# A nanobody against a Pirellulales carboxypeptidase regulatory-like domain

The starting design is a 112-residue nanobody (VHH) that lies across strands and loops of its target, a carboxypeptidase regulatory-like domain-containing protein from Pirellulales. All structures and binding outcomes here are computed predictions, with no experimental affinities behind them.

Target sequence: MTSRFACCVALLAAIGCGSGTSGPATYPVTGVVTLAGAPVEGAILQFTPASPDLGIAGAQATTRPDGTFDVKIELDMGKTSKQGLPPGEYKVAVTKLELAPGQTTLTKPPQNVLPPQYATTDSSPLTITVKADGENRFDFPLAK

Starting nanobody: EVQLVESGGGLVQAGGSLRLSCVASGIKYFIFIMAWYRQPPGNERDWVATIAADHKYYADSVKGRFTVSRDNAKNTLYLQMNSLEPEDTATYYCWDYRSGIWGQGTLVTVSS

Residues are numbered sequentially along each chain, without antibody-specific numbering. The binder's CDR1 meets the target's strands, with F32 against Q46, A59 and Q60, and I33 against T95 and L97. In CDR2, Y57 rests on target L99 and P110, while framework residues W47 and D60 hold the target loop from T105 to P110. CDR3 reaches target T95 and T120 to D122.

Each candidate is built on, and compared with, the best design so far, called the parent sequence. All mutations are in the binder.

## 1. F30V and Y57H

Of the two, the parent sequence and the F30V/Y57H candidate, the parent is predicted to bind far better. In the parent, F30 in CDR1 hydrogen-bonds to target Q46 through its backbone, and Y57 bonds to the backbone of target L97 while covering L99 and P110. The candidate has no reliable placement on the target. Smaller, more polar histidine may suit that nonpolar patch poorly, but the two mutations cannot be separated.

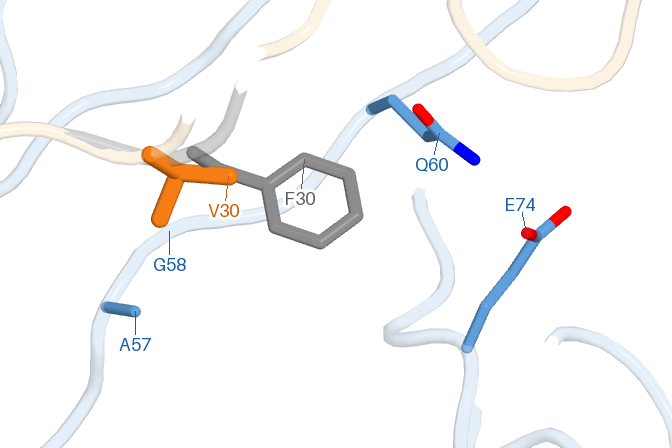
F30V near target A57, G58, Q60 and E74, with the old side chain gray, the new one orange and target residues blue. The close-ups each come from a single predicted structure, whose polar contacts are dashed; a bond that most other predictions lack is treated as absent in the text.

## 2. F32L and A59Y

F32L with A59Y yields a looser predicted binder. Leucine at CDR1 position 32 retains target Q46 and Q60 but gives up target A59. In CDR2, the binder's A59 only grazes target L106, whereas tyrosine leans on T107, and nearby binder Y57 loses target L99. The added bulk may disturb the fit against this loop, though either mutation could be responsible.

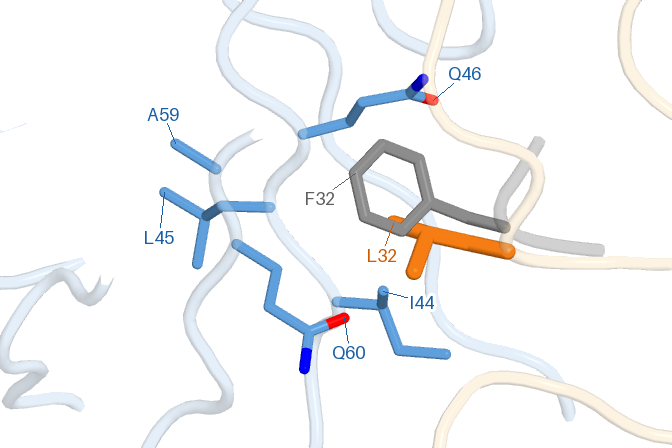
F32L among target I44, Q46, A59 and Q60.

## 3. Y97I

After Y97I, the binder is expected to show about the same affinity as the parent sequence, which is retained. The CDR3 tyrosine touches target T95, while isoleucine finds no lasting partner, and the hydrogen bond from binder R98 to target T121 lapses too. Neither contact seems to contribute much in this setting.

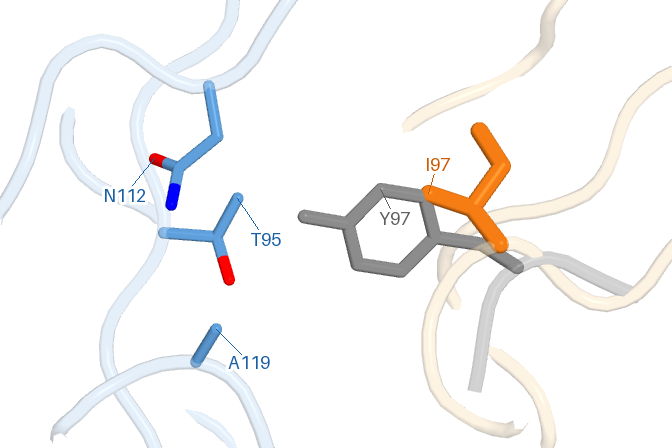
Y97I beside target T95, N112 and A119.

## 4. R98D

Between the parent sequence and the R98D candidate, the better predicted binder is the candidate, which becomes the new parent. Arginine at this CDR3 position touches target T120, hydrogen-bonds to T121 and forms a salt bridge with D122. Aspartate gives up the bridge, keeps the other contacts and adds a bond to the T121 backbone, while binder Y97 gains target A119. A short hydrogen-bond acceptor apparently suits this helical spot better than a long, flexible cation.

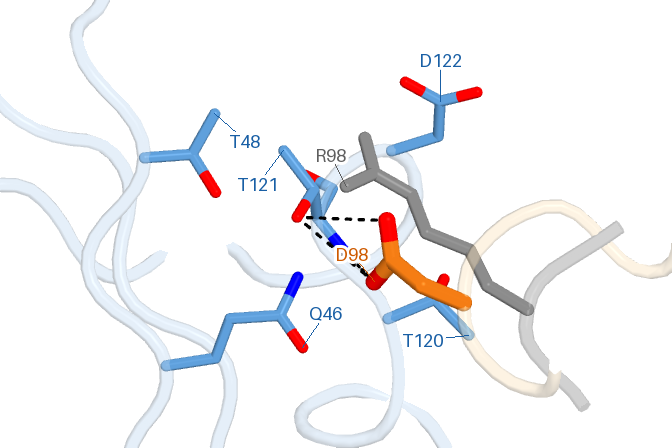
R98D with target Q46, T120, T121 and D122.

## 5. I31L and Y57F

I31L and Y57F together yield a binder modelled as equivalent to the parent sequence, and neither is kept. CDR1 position 31 has no persistent target contact with either side chain. Phenylalanine at 57 covers target L99 and P110 just as tyrosine does, suggesting that the hydroxyl is dispensable.

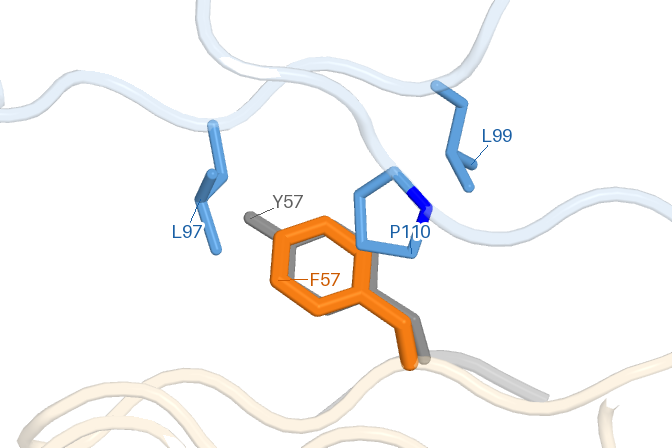
Y57F against target L97, L99 and P110.

## 6. F30L and Y97W

With F30L and Y97W, predicted affinity stays level, and the parent sequence stands. F30, which in this parent lies against target E74, gives way to a leucine whose backbone bonds to that of target A57. Tryptophan keeps the tyrosine's contacts with target T95 and A119, adds L97 and N112, and hydrogen-bonds to the A119 backbone. This wider footprint brings no net benefit, for reasons the contacts do not reveal.

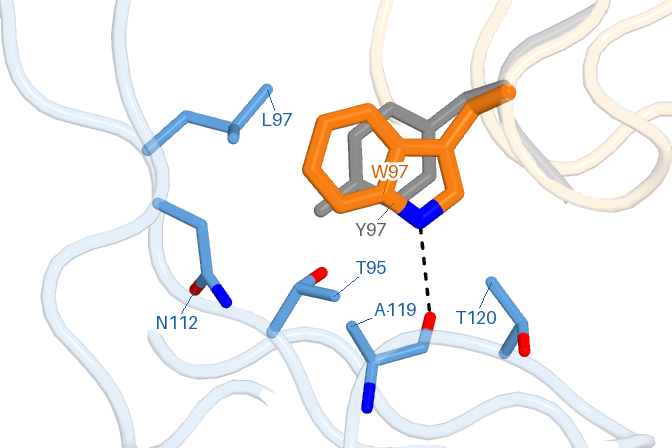
Y97W among target T95, L97, N112 and A119.

## 7. Y97H

Neither the parent sequence nor the Y97H candidate is predicted to be the better binder, so the parent remains. Histidine keeps target A119 but loses T95. As with isoleucine, giving up that contact appears to cost little.

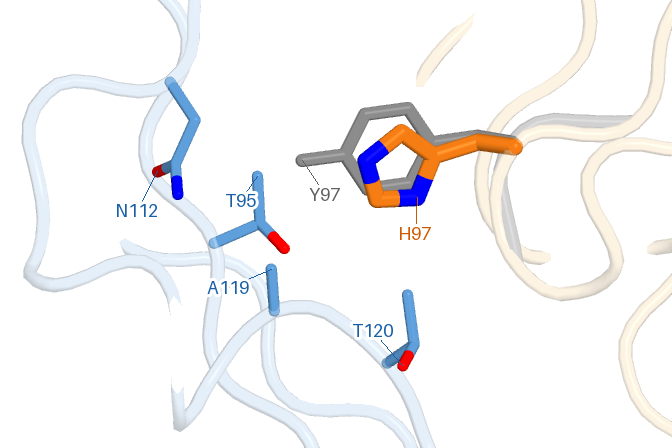
Y97H near target T95, N112 and A119.

## 8. I33V

I33V yields a binder computed to match the parent sequence and is not carried forward. Isoleucine in CDR1 spans target I44, T95 and L97, while valine, a methylene shorter, reaches only L97. That remaining nonpolar contact may be sufficient.

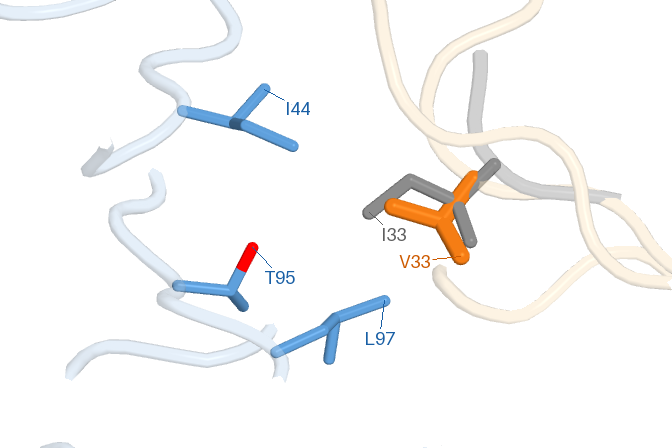
I33V facing target I44, T95 and L97.

## 9. Y57I and A59I

After Y57I and A59I, the binder shows a predicted loss in affinity. Isoleucine at 57 still touches target L99 and P110, although a branched chain may cover them less well than a flat ring. At 59, a glancing contact with target L106 gives way to contact with T107. Both candidates that enlarge position 59 fare worse, but each carries a second mutation, so crowding there is only a suspicion.

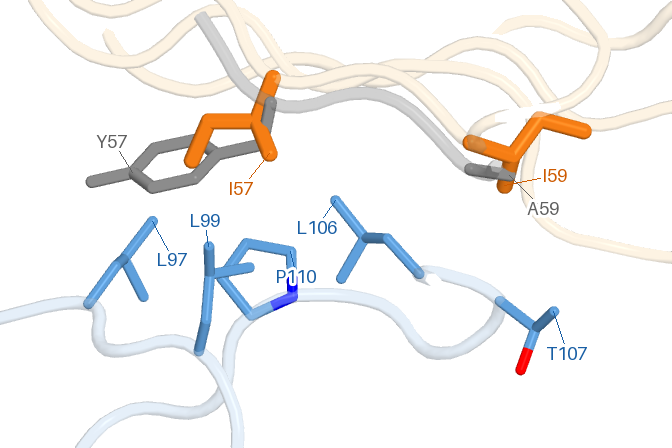
Y57I and A59I along target L99, L106, T107 and P110.

## 10. T50P

Against the T50P candidate, the parent sequence is by far the better predicted binder. Proline touches target P110 as the CDR2 threonine does, but the nanobody shifts on the target. Binder W47 loses target T107, and binder D60 loses its backbone-to-backbone bond with L106. Y57 leaves target L99, though it regains its bond to the L97 backbone. Proline is rigid and lacks an amide hydrogen, so it probably distorts the strand supporting these residues.

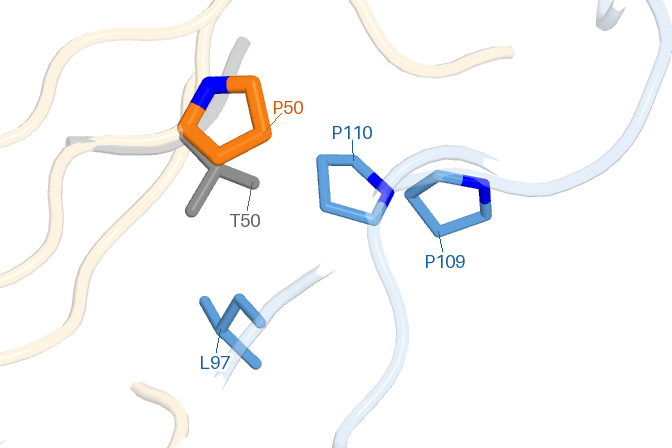
T50P next to target L97, P109 and P110.

## 11. F30G and F32V

F30G and F32V, applied together, yield a tighter predicted binder, and both pass into the new parent sequence. Glycine gives up F30's contact with target E74 and just brushes A57 and G58. F32 has no stable contact in the outgoing parent, whereas valine settles against target Q46 and Q60.

Elsewhere, binder D54 gains a salt bridge with target K72 and binder R70 a hydrogen bond to Q60, while binder A73 leaves M77. Removing two bulky rings may let the nanobody seat more closely, but neither mutation can be credited alone.

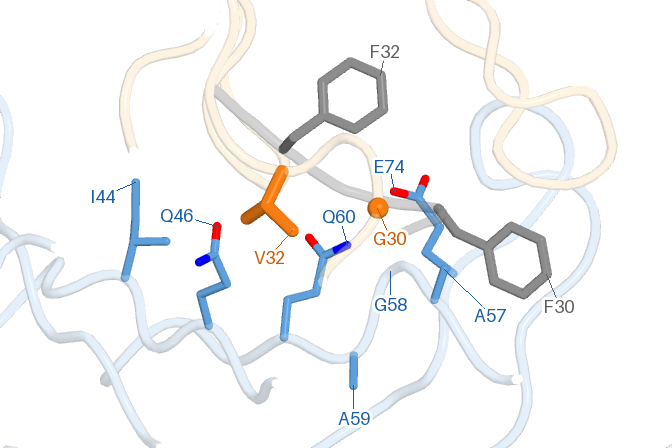
F30G and F32V near target Q46, A57, G58, Q60 and E74.

## 12. A52N

A52N brings a large predicted loss in affinity. The CDR2 alanine sits lightly by target I44 and L97, and asparagine presses on L97. Binder I33 loses target I44, and the hydrogen bonds from binder R70 to target Q60 and from binder D98 to target Q46 disappear. A larger, polar group seems to fit badly in this nonpolar space, unsettling contacts well beyond it.

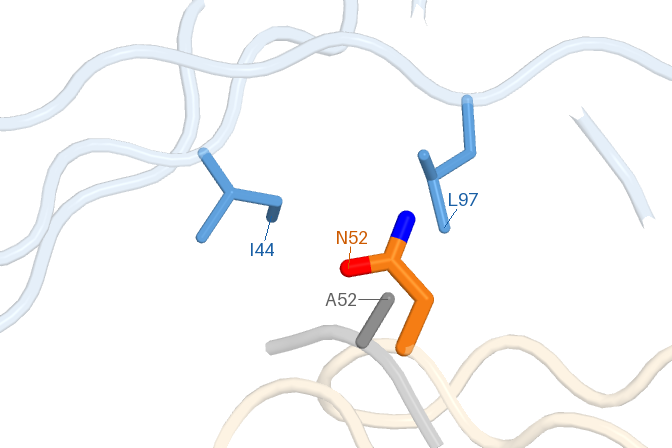
A52N beside target I44 and L97.

## 13. D98H

Of the parent sequence and the D98H candidate, the parent is expected to bind better. Histidine retains the aspartate's bond to target Q46 and its contact with T120, but loses all hold on T121, including the backbone bond. Binder I33 also leaves target L97. The ring probably cannot reproduce the compact bonding geometry of aspartate.

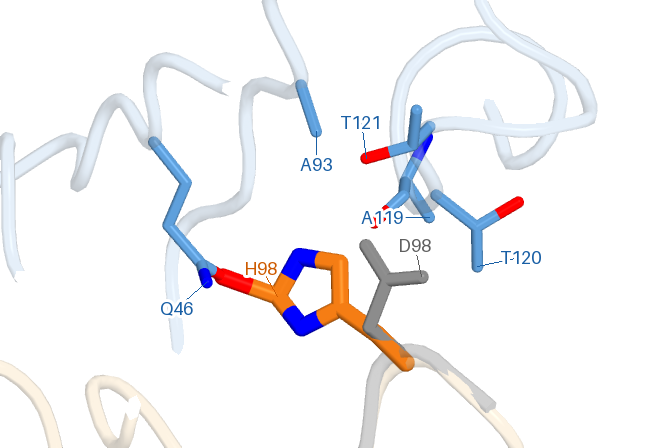
D98H among target Q46, T120 and T121.

## 14. A52N and Y97H

A52N combined with Y97H yields a much looser predicted binder. Asparagine now presses on both target I44 and L97, and histidine trades target T95 for A119. Binder I33 moves from target I44 to T95, and Y57 bonds to the target L97 backbone, but the D54 salt bridge and the D98 bond to target Q46 are lost. A52N is the likely cause, since it is damaging alone and Y97H is neutral in an earlier parent.

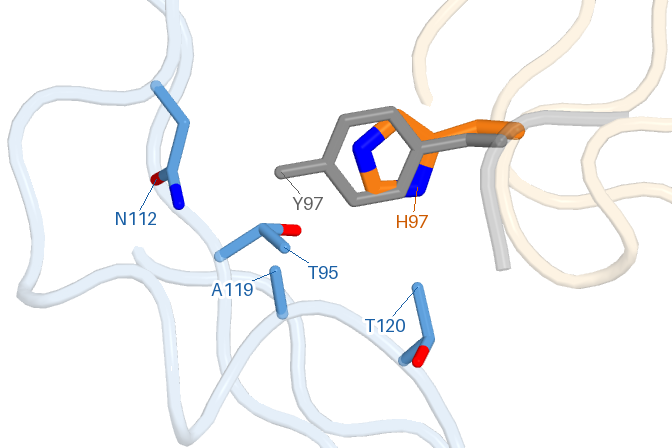
Y97H, in the candidate also carrying A52N, near target T95, N112 and A119.

## 15. Y97H and D98N

After Y97H and D98N, the binder shows predicted parity with the parent sequence, which stays in place. Histidine adds a hydrogen bond to the existing contact with target T95, and binder I33 exchanges target L97 for T95. Asparagine preserves the aspartate's bonds to target Q46 and T121, backbone included. Size and hydrogen bonding therefore seem to matter more at 98 than negative charge.

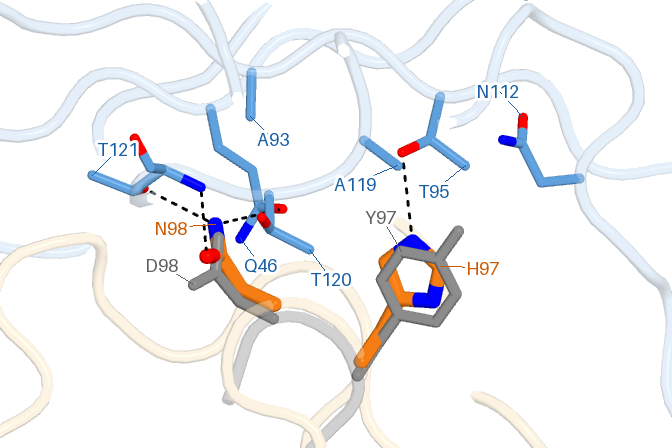
Y97H and D98N with target Q46, T95, T120 and T121.

## 16. A52N and Y57F

Compared with the A52N/Y57F candidate, the parent sequence is predicted to bind far better. Asparagine touches target L97 and hydrogen-bonds to T95, while phenylalanine keeps L99 and P110 and adds L97. Yet the binder shifts: despite some new contacts, its V32 loses target Q46, and its I33 and A53 lose target I44. With Y57F tolerated in candidate 5, the asparagine is again the probable culprit, even with a bonding partner.

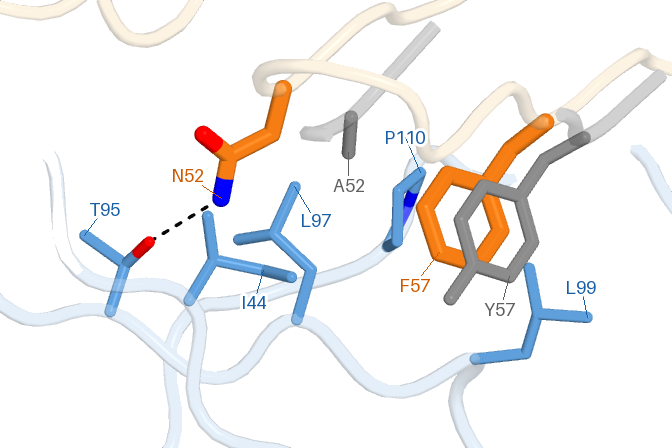
A52N and Y57F near target I44, T95, L97, L99 and P110.

## 17. Y57T

Y57T yields a far looser predicted binder. Tyrosine lies over target L99 and P110, whereas the threonine candidate has no dependable bound position. A small polar side chain presumably leaves this patch uncovered, which would also fit the result for histidine in candidate 1.

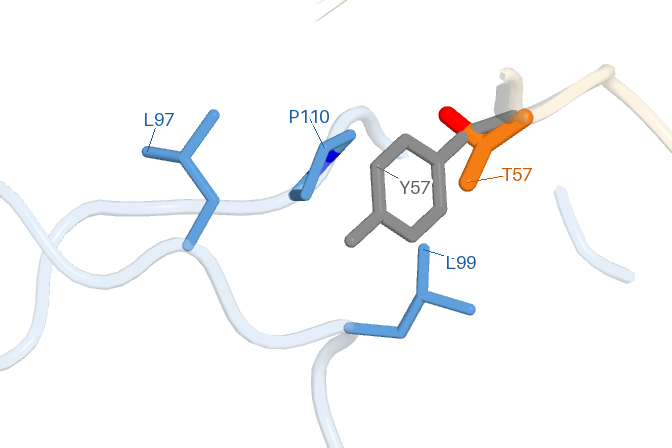
Y57T, overlaid on the parent's pose, with target L97, L99 and P110.

## The resulting design

The best design is candidate 11, carrying F30G, F32V and R98D. It is predicted to bind far better than the starting nanobody, and its interface is modelled with confidence.

Final sequence: EVQLVESGGGLVQAGGSLRLSCVASGIKYGIVIMAWYRQPPGNERDWVATIAADHKYYADSVKGRFTVSRDNAKNTLYLQMNSLEPEDTATYYCWDYDSGIWGQGTLVTVSS

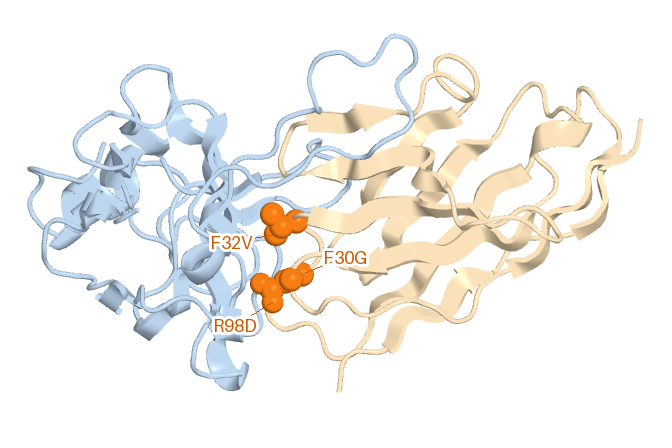
The final complex, with the target pale blue, the binder pale orange and side chains that differ from the start as orange spheres.

## What the target asks of a binder

The predictions favor tyrosine or phenylalanine at binder position 57, over target L99 and P110, and a short hydrogen-bonding residue at 98, aspartate or asparagine, against target Q46 and T121. They also favor small residues at 30 and 32, supported only as the glycine and valine pair. Position 33 accepts isoleucine or valine by target L97, and 97 tolerates varied side chains.

Binder W47 and D60 hold the target's T105 to P110 loop, and D54 and R70 pair with target K72 and E74, although none of these binder positions is tested by mutation.

The predictions disfavor proline at 50, asparagine in place of the small alanine at 52, threonine at 57, and arginine or histidine at 98. With less certainty, they also argue against histidine or isoleucine at 57 and added bulk at 59.